The target was an ABM domain-containing protein from Eisenbacteria bacterium.

Target sequence: MLVIVWEFVVKPERSEDFESLYREDGAWAELFRESPGFVSTTLMKDLKLPLRYMVADRWTSEEAFEEFKRSHAERYQALDLRCQRFTERETELGRFDFVH

Starting nanobody, numbered sequentially: QVQLVESGGGPVEAGGSLRLSCAASGRTDSILTMAWFRQAPGKEREFLSVLRWRSGTTSIADSVKGRFTMSRDPAKITVYLQMNGLKPEDTAVYYCAASRTRYSDNNGRAEDYDDWGQGTQVTVSS

Predicted structure:
Amino acid sequence: MLVIVWEFVVKPERSEDFESLYREDGAWAELFRESPGFVSTTLMKDLKLPLRYMVADRWTSEEAFEEFKRSHAERYQALDLRCQRFTERETELGRFDFVH
Amino acid sequence: QVQLVESGGGPVEAGGSLRLSCAASGRTDSILTMAWFRQAPGKEREFLSVLRWRSGTTSIADSVKGRFTMSRDPAKITVYLQMNGLKPEDTAVYYCAASRTRYSDNNGRAEDYDDWGQGTQVTVSS
Repeated sequence: MLVIVWEFVVKPERSEDFESLYREDGAWAELFRESPGFVSTTLMKDLKLPLRYMVADRWTSEEAFEEFKRSHAERYQALDLRCQRFTERETELGRFDFVH
Repeated sequence: QVQLVESGGGPVEAGGSLRLSCAASGRTDSILTMAWFRQAPGKEREFLSVLRWRSGTTSIADSVKGRFTMSRDPAKITVYLQMNGLKPEDTAVYYCAASRTRYSDNNGRAEDYDDWGQGTQVTVSS
């Protein structure tokens, strides 16, 4: 199982807008669920640093995520561009697999 | 780590054109932005252009707007810098850079970038 970890710093006063898109039943999750390879998305807010969030996206495999991006390219890009209005910065921290 | 390899530099006459290429390899799956910078002798590194990988949108520095254009090959992790109307003051080492971070200010500072190529020399003769 692939896990992709993201960090976001959200613009002041845009937390509700950001959360509506990135929460587990938000716009990103709705789009991702069109792929059978999507597992879940988890939104986490930093307890100490206001406006800082972590997102963990889970896919059955890296190939499944790449196939989703190809098959949904326009909608992925459009939603990504829309979401960028709410963030000061976004970073892909890494991609992980389970360790047993 | 991302490895970046620039190519396409060289000598060119004033008024001429060049197209630079930058191919990325390694952990390219996390690249969010790629950029072109240049550094002339005795000067600080100058931002030229940035491409946001997922949307394909670009921003161009005012100093080269209208002459330089950045683009990508969506099938590969490769970006290009098309340089037209070259002038002697464009003589510099041109660098490609990549970042796992997207900033709201379009990643215009050198410290915004995690990985750098070794550069390609462009020399514009009068």

Every structure and binding outcome described here was computed rather than measured.

With R102→P introduced, the binder's predicted affinity fell sharply. In CDR3, R102 had formed a salt bridge and a backbone hydrogen bond with target E90, also touching Q84 and T87. Proline lacks both the charge and the backbone NH, which may explain why the variant could not be placed reliably. The starting sequence remained the template.

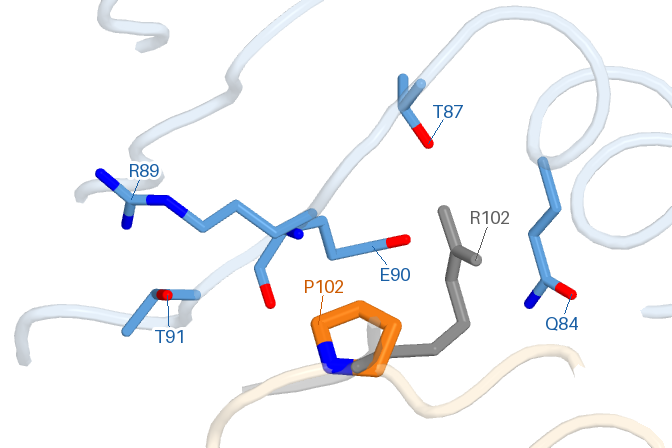
R102→P overlaid on the earlier pose near target Q84, T87 and E90, with the old side chain gray, the new one orange and target residues blue. Throughout, dashed lines are the polar contacts of just the one model drawn; the text goes by what most predictions agree on, which may be fewer bonds.

Under S55→N, modelled affinity moved upward. In CDR2, serine had only grazed target Q77, whereas asparagine rested against Q77 and L81 and hydrogen-bonded to D80 and Q84. Its amide, able to donate and accept hydrogen bonds, seemed well suited to this helix. Binder R102 also traded its bond to target T87 for bonds to D80 and Q84. This design became the template.

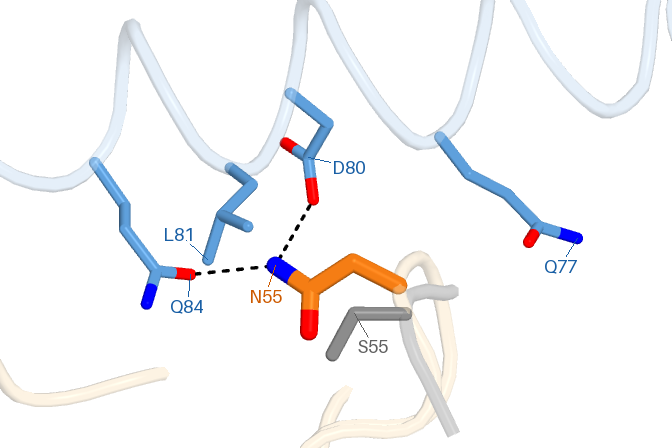
S55→N beside target Q77, D80, L81 and Q84.

Following R54→H, the target was predicted to be bound less well than by the template. This CDR2 arginine had lain against target W6, Y76 and D80 and formed salt bridges with D80 and E90. Histidine kept only the Y76 contact, probably because it is shorter and mostly uncharged.

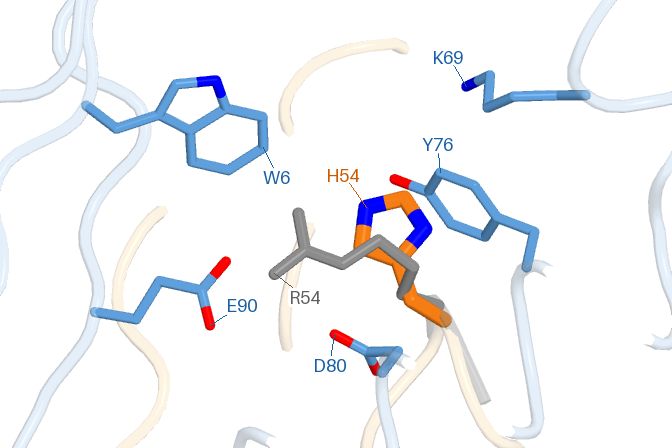
R54→H among target W6, Y76, D80 and E90.

My read of the prediction for L32→F was a large loss in affinity. In CDR1, leucine had fitted against target W6, E90 and T91. Phenylalanine lost T91, while binder N55 left target L81 and binder R102 gave up its bonds to D80 and Q84. The bulky ring may have unsettled its neighbors.

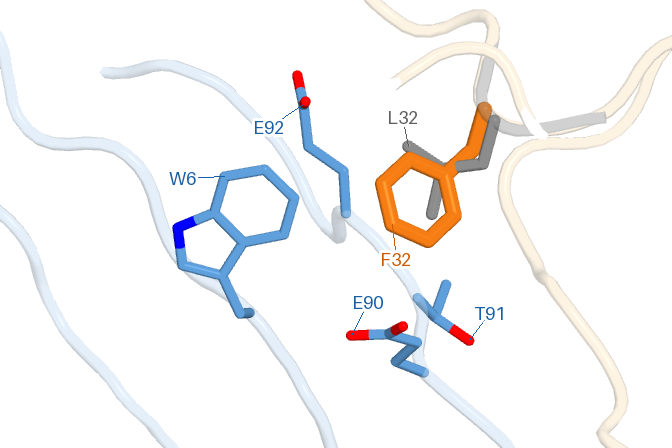
L32→F near target W6, E90 and T91.

Calculations indicated that R54→Q together with S104→G strongly disfavored complex formation. No dependable arrangement emerged. Glutamine removed the charge that had paired with target D80 and E90, and glycine removed the CDR3 serine side chain that had engaged target E88. Their separate effects could not be distinguished.

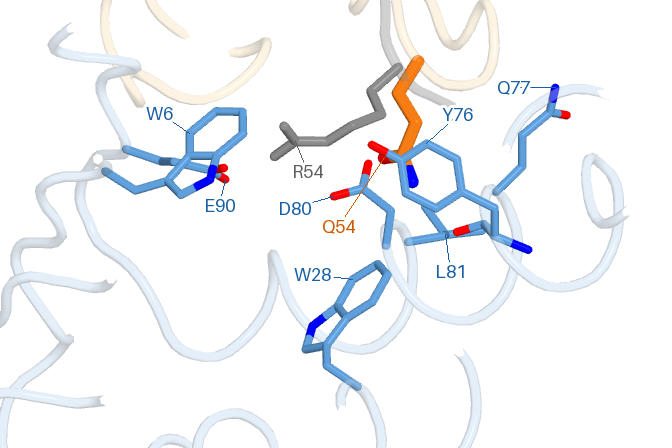
R54→Q overlaid on the earlier pose near target W6, Y76, D80 and E90.

With S104→R introduced alone, computed affinity dropped steeply. Serine had held target E88 through both a backbone pairing and a side-chain hydrogen bond. Arginine kept the pairing but lost the other bond and pressed against target K11, where its size and like charge were probably unwelcome.

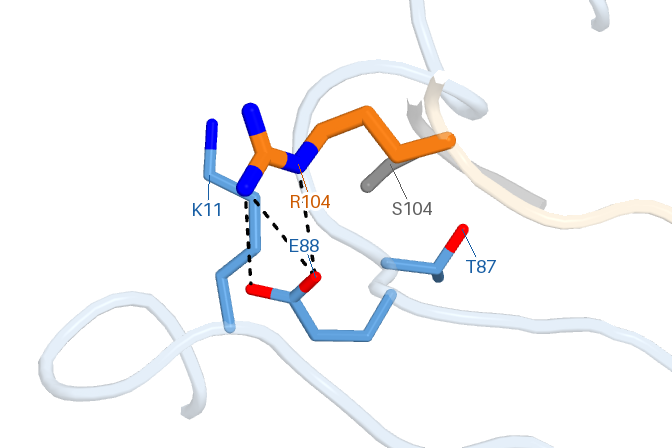
S104→R beside target K11, T87 and E88.

Under N55→M combined with T101→K, predicted affinity moved far downward, and the binder's position became uncertain. Methionine could not reproduce asparagine's hydrogen bonds to target D80 and Q84, while lysine replaced the CDR3 hydroxyl that had bonded to target T91. Either change, or both, could have been responsible.

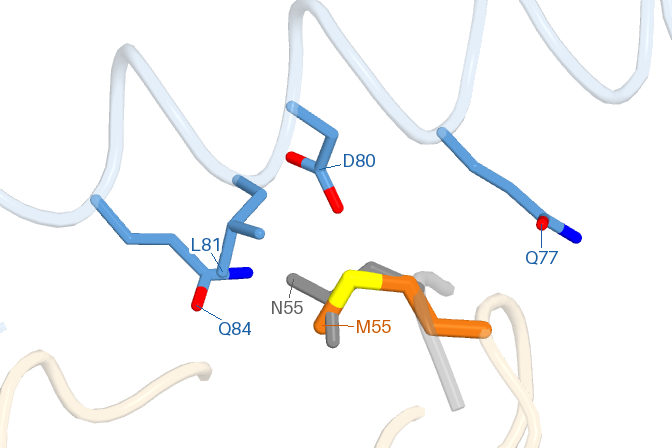
N55→M near target Q77, D80, L81 and Q84.

Following R52→G, the target was expected to be bound about as well as by the template. This CDR2 arginine had merely brushed target Q84, so glycine, which made no lasting contact, apparently sacrificed little. Binder R54 gained a hydrogen bond to target Y76, but the template kept R52.

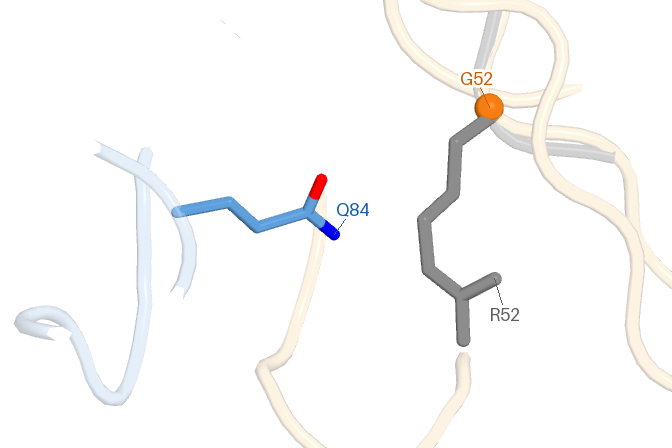
R52→G near target Q84.

For R102→P, now made in the N55 template, the prediction pointed to a severe loss in affinity. The modelled complex was again unreliable. Arginine's salt bridges to target D80 and E90 were necessarily forfeited, and proline's ring probably disrupted the backbone pairing with the strand carrying E90.

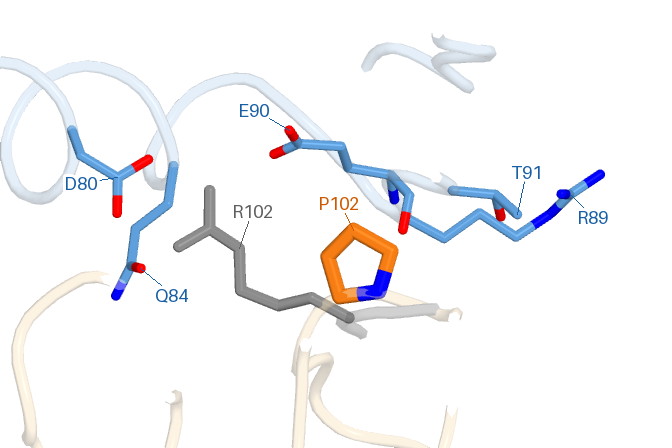
R102→P overlaid on the earlier pose near target D80, Q84 and E90.

Calculations indicated that S104→T weighed heavily against complex formation, yielding no trustworthy placement. Threonine retains a hydroxyl like the one that had bonded to target E88, so the size of the effect was not explained by the contacts. Its extra methyl branch may have fitted poorly so close to the paired backbones.

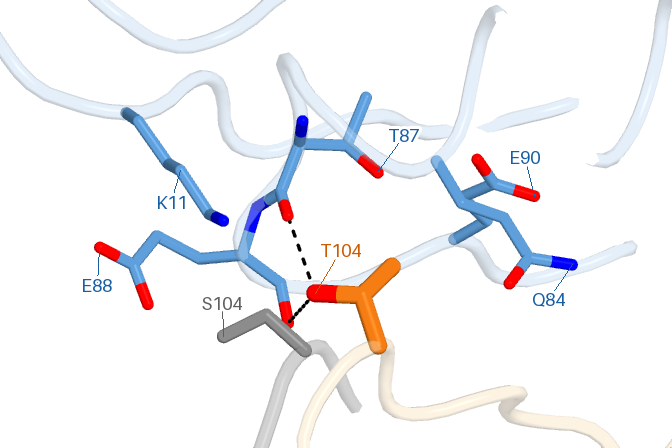
S104→T near target K11, T87 and E88.

With D29→S and R54→K introduced together, predicted affinity rose. In CDR1, D29 had formed a salt bridge with target R95 but sat close to the like charges of E62 and E92. Serine gave up the bridge, kept a backbone hydrogen bond to R95 and presumably relieved the repulsion. K54 preserved arginine's contacts with target W6, Y76 and D80 and the salt bridge to E90, though not that to D80. Neither substitution could be credited alone, and both entered the template.

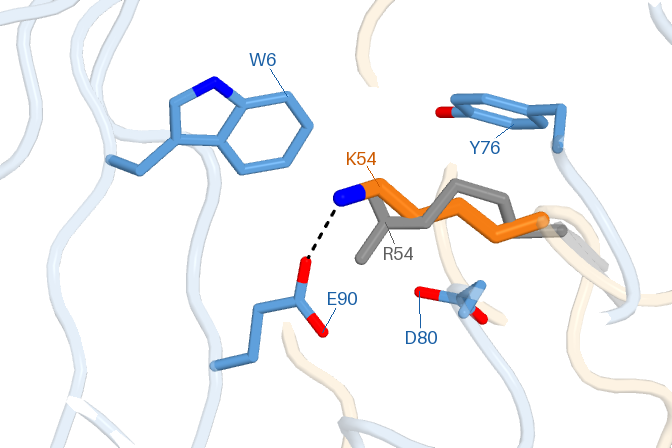
R54→K among target W6, Y76, D80 and E90.

Under L32→V, modelled affinity hardly moved. The smaller side chain still touched target W6 but no longer reached E90 or T91, and binder K54 lost its salt bridge to E90. The site apparently tolerated less bulk more readily than more. The template retained leucine.

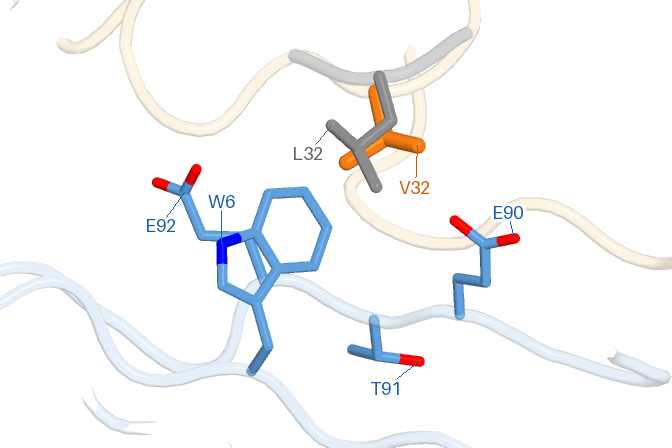
L32→V near target W6, E90 and T91.

Following R100→K, the target was predicted to be bound much as before. Lysine kept this CDR3 position's contact with target T91 and its backbone pairing with E92, losing only a hydrogen bond to the backbone of L93. That bond seemed dispensable, although R100 stayed in the template.

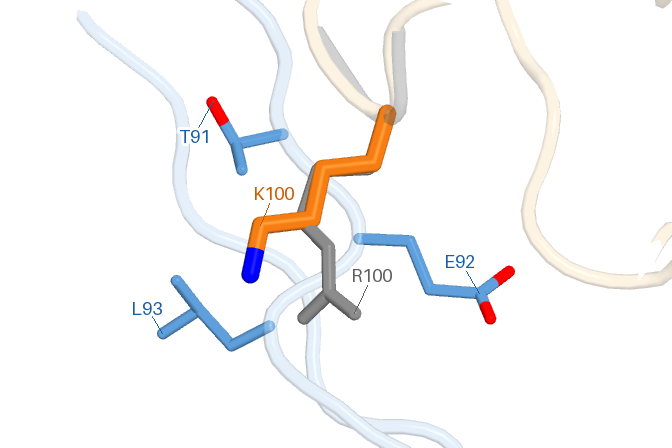
R100→K beside target T91, E92 and L93.

I read the prediction for S104→K as a loss in affinity. Lysine kept the backbone pairing with target E88 and replaced serine's side-chain hydrogen bond with a salt bridge, but it also lay against target K11. As with arginine, a long, positive side chain seemed a poor substitute for compact serine.

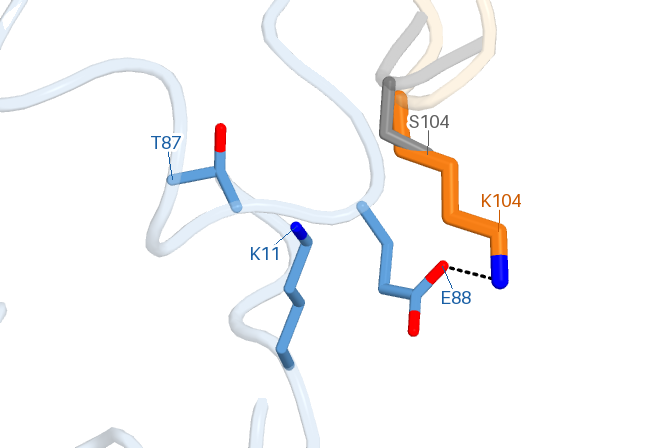
S104→K beside target K11, T87 and E88.

Calculations indicated that L32→Y greatly disfavored complex formation, leaving the binding geometry unresolved. Taken with the phenylalanine and valine results, this suggested that the space beside target W6, E90 and T91 suited a modest aliphatic side chain but not an aromatic ring.

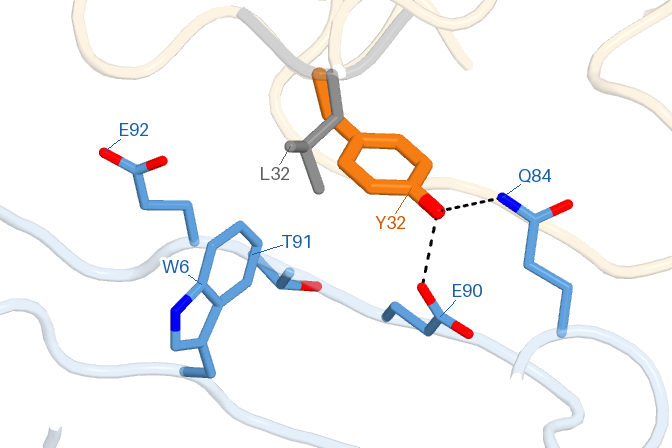
L32→Y near target W6, E90 and T91.

With K54→I introduced, computed affinity fell a long way. Isoleucine touched target Y76 and Q77 but lost W6, D80 and the salt bridge to E90, and binder N55 lost its hydrogen bond to D80. As with histidine, the likely shortcoming was a lack of reach and positive charge.

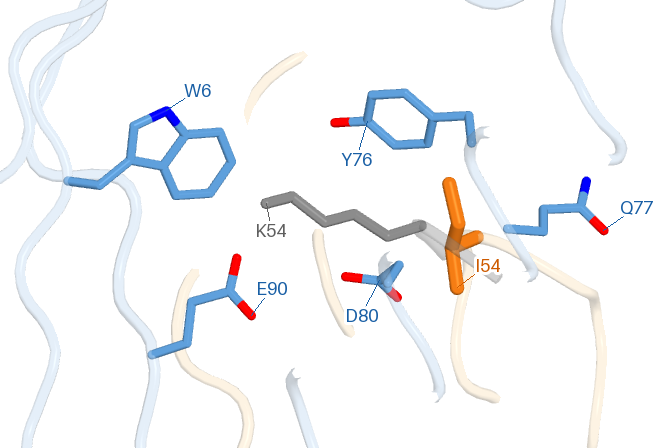
K54→I among target W6, Y76, Q77, D80 and E90.

Under S29→A, expected affinity stayed about level. Both residues bonded to target R95 through their backbone, so the serine hydroxyl appeared unnecessary. Binder S30 picked up a hydrogen bond to target E92 without evident benefit, and the template kept S29.

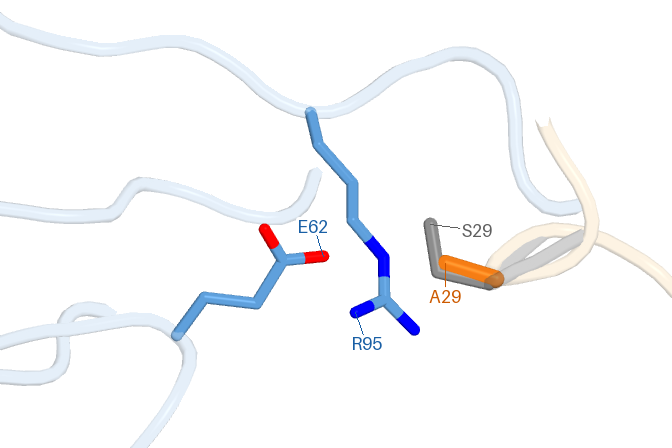
S29→A near target E62 and R95.

Following R102→Y, the target was predicted to be bound better than by the template. Tyrosine kept the backbone pairing with target E90 but lost arginine's salt bridge there and its contacts with Q84 and T87. Binder L32 also left target W6 and T91, and binder D105 came near the like charge of E88. These contacts did not explain the gain, but they suggested that proline's problem had been the backbone rather than the missing charge. Y102 joined the template.

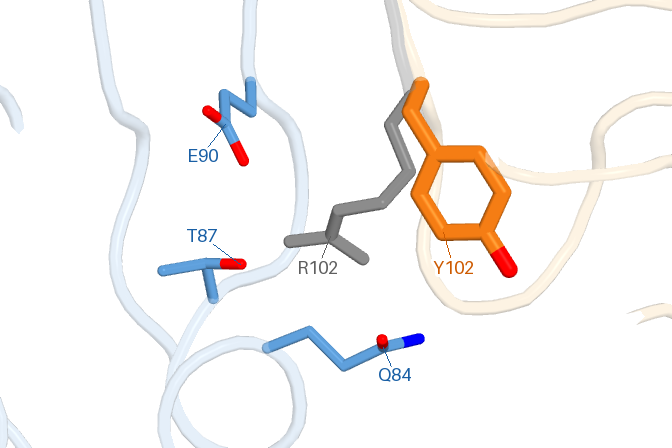
R102→Y near target Q84, T87 and E90.

My reading of the prediction for L32→K with N55→Q was a major loss in affinity. The binder found no convincing position. Lysine put a charge where leucine had rested against target E90, and glutamine lengthened the side chain whose amide had bonded to target D80 and Q84. The loss could not be assigned to either alone.

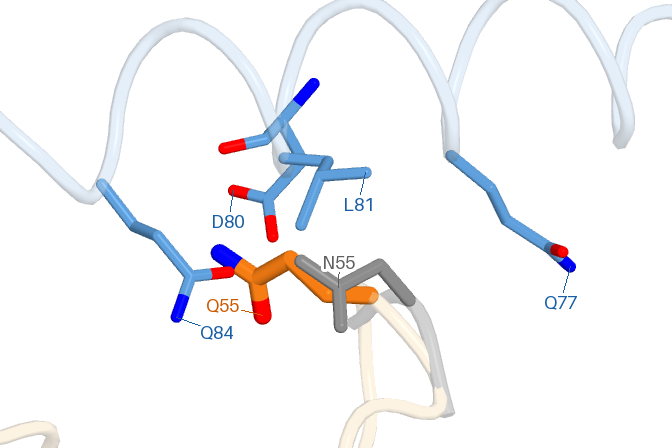
N55→Q overlaid on the earlier pose near target Q77, D80, L81 and Q84.

The best design overall carried D29→S, R54→K, S55→N and R102→Y. It was predicted to bind far better than the starting nanobody, with a confidently modelled interface.

Final sequence: QVQLVESGGGPVEAGGSLRLSCAASGRTSSILTMAWFRQAPGKEREFLSVLRWKNGTTSIADSVKGRFTMSRDPAKITVYLQMNGLKPEDTAVYYCAASRTYYSDNNGRAEDYDDWGQGTQVTVSS

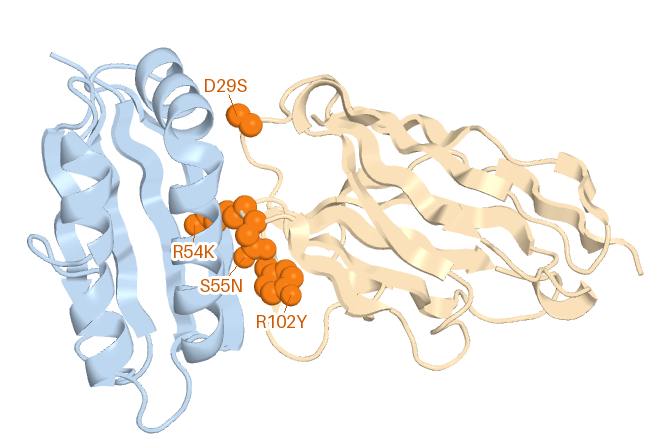
The final complex, with the target pale blue, the binder pale orange and side chains that differ from the start shown as orange spheres.

For this target, the predictions favored a CDR3 whose backbone at positions 100, 102 and 104 paired with target E92, E90 and E88, supported by binder T101 and Y103 against target T91 and R89. Binder position 100 accepted arginine or lysine, and 102 did best with tyrosine and poorly with proline. Position 104 preferred serine over threonine or long, positive side chains.

In CDR2, the models favored lysine or arginine at 54, reaching past target W6 and Y76 to the acidic D80 and E90, and disfavored histidine or isoleucine there. Asparagine at 55 supplied hydrogen bonds to target D80 and Q84. Binder R52 had seemed dispensable earlier, but in the final model it formed salt bridges with target D80 and E90 and bonded to Q84, so that tolerance may no longer apply.

In CDR1, small, neutral serine or alanine served equally at 29, where the backbone held target R95. At 32, the predictions favored leucine or valine and argued against aromatic rings.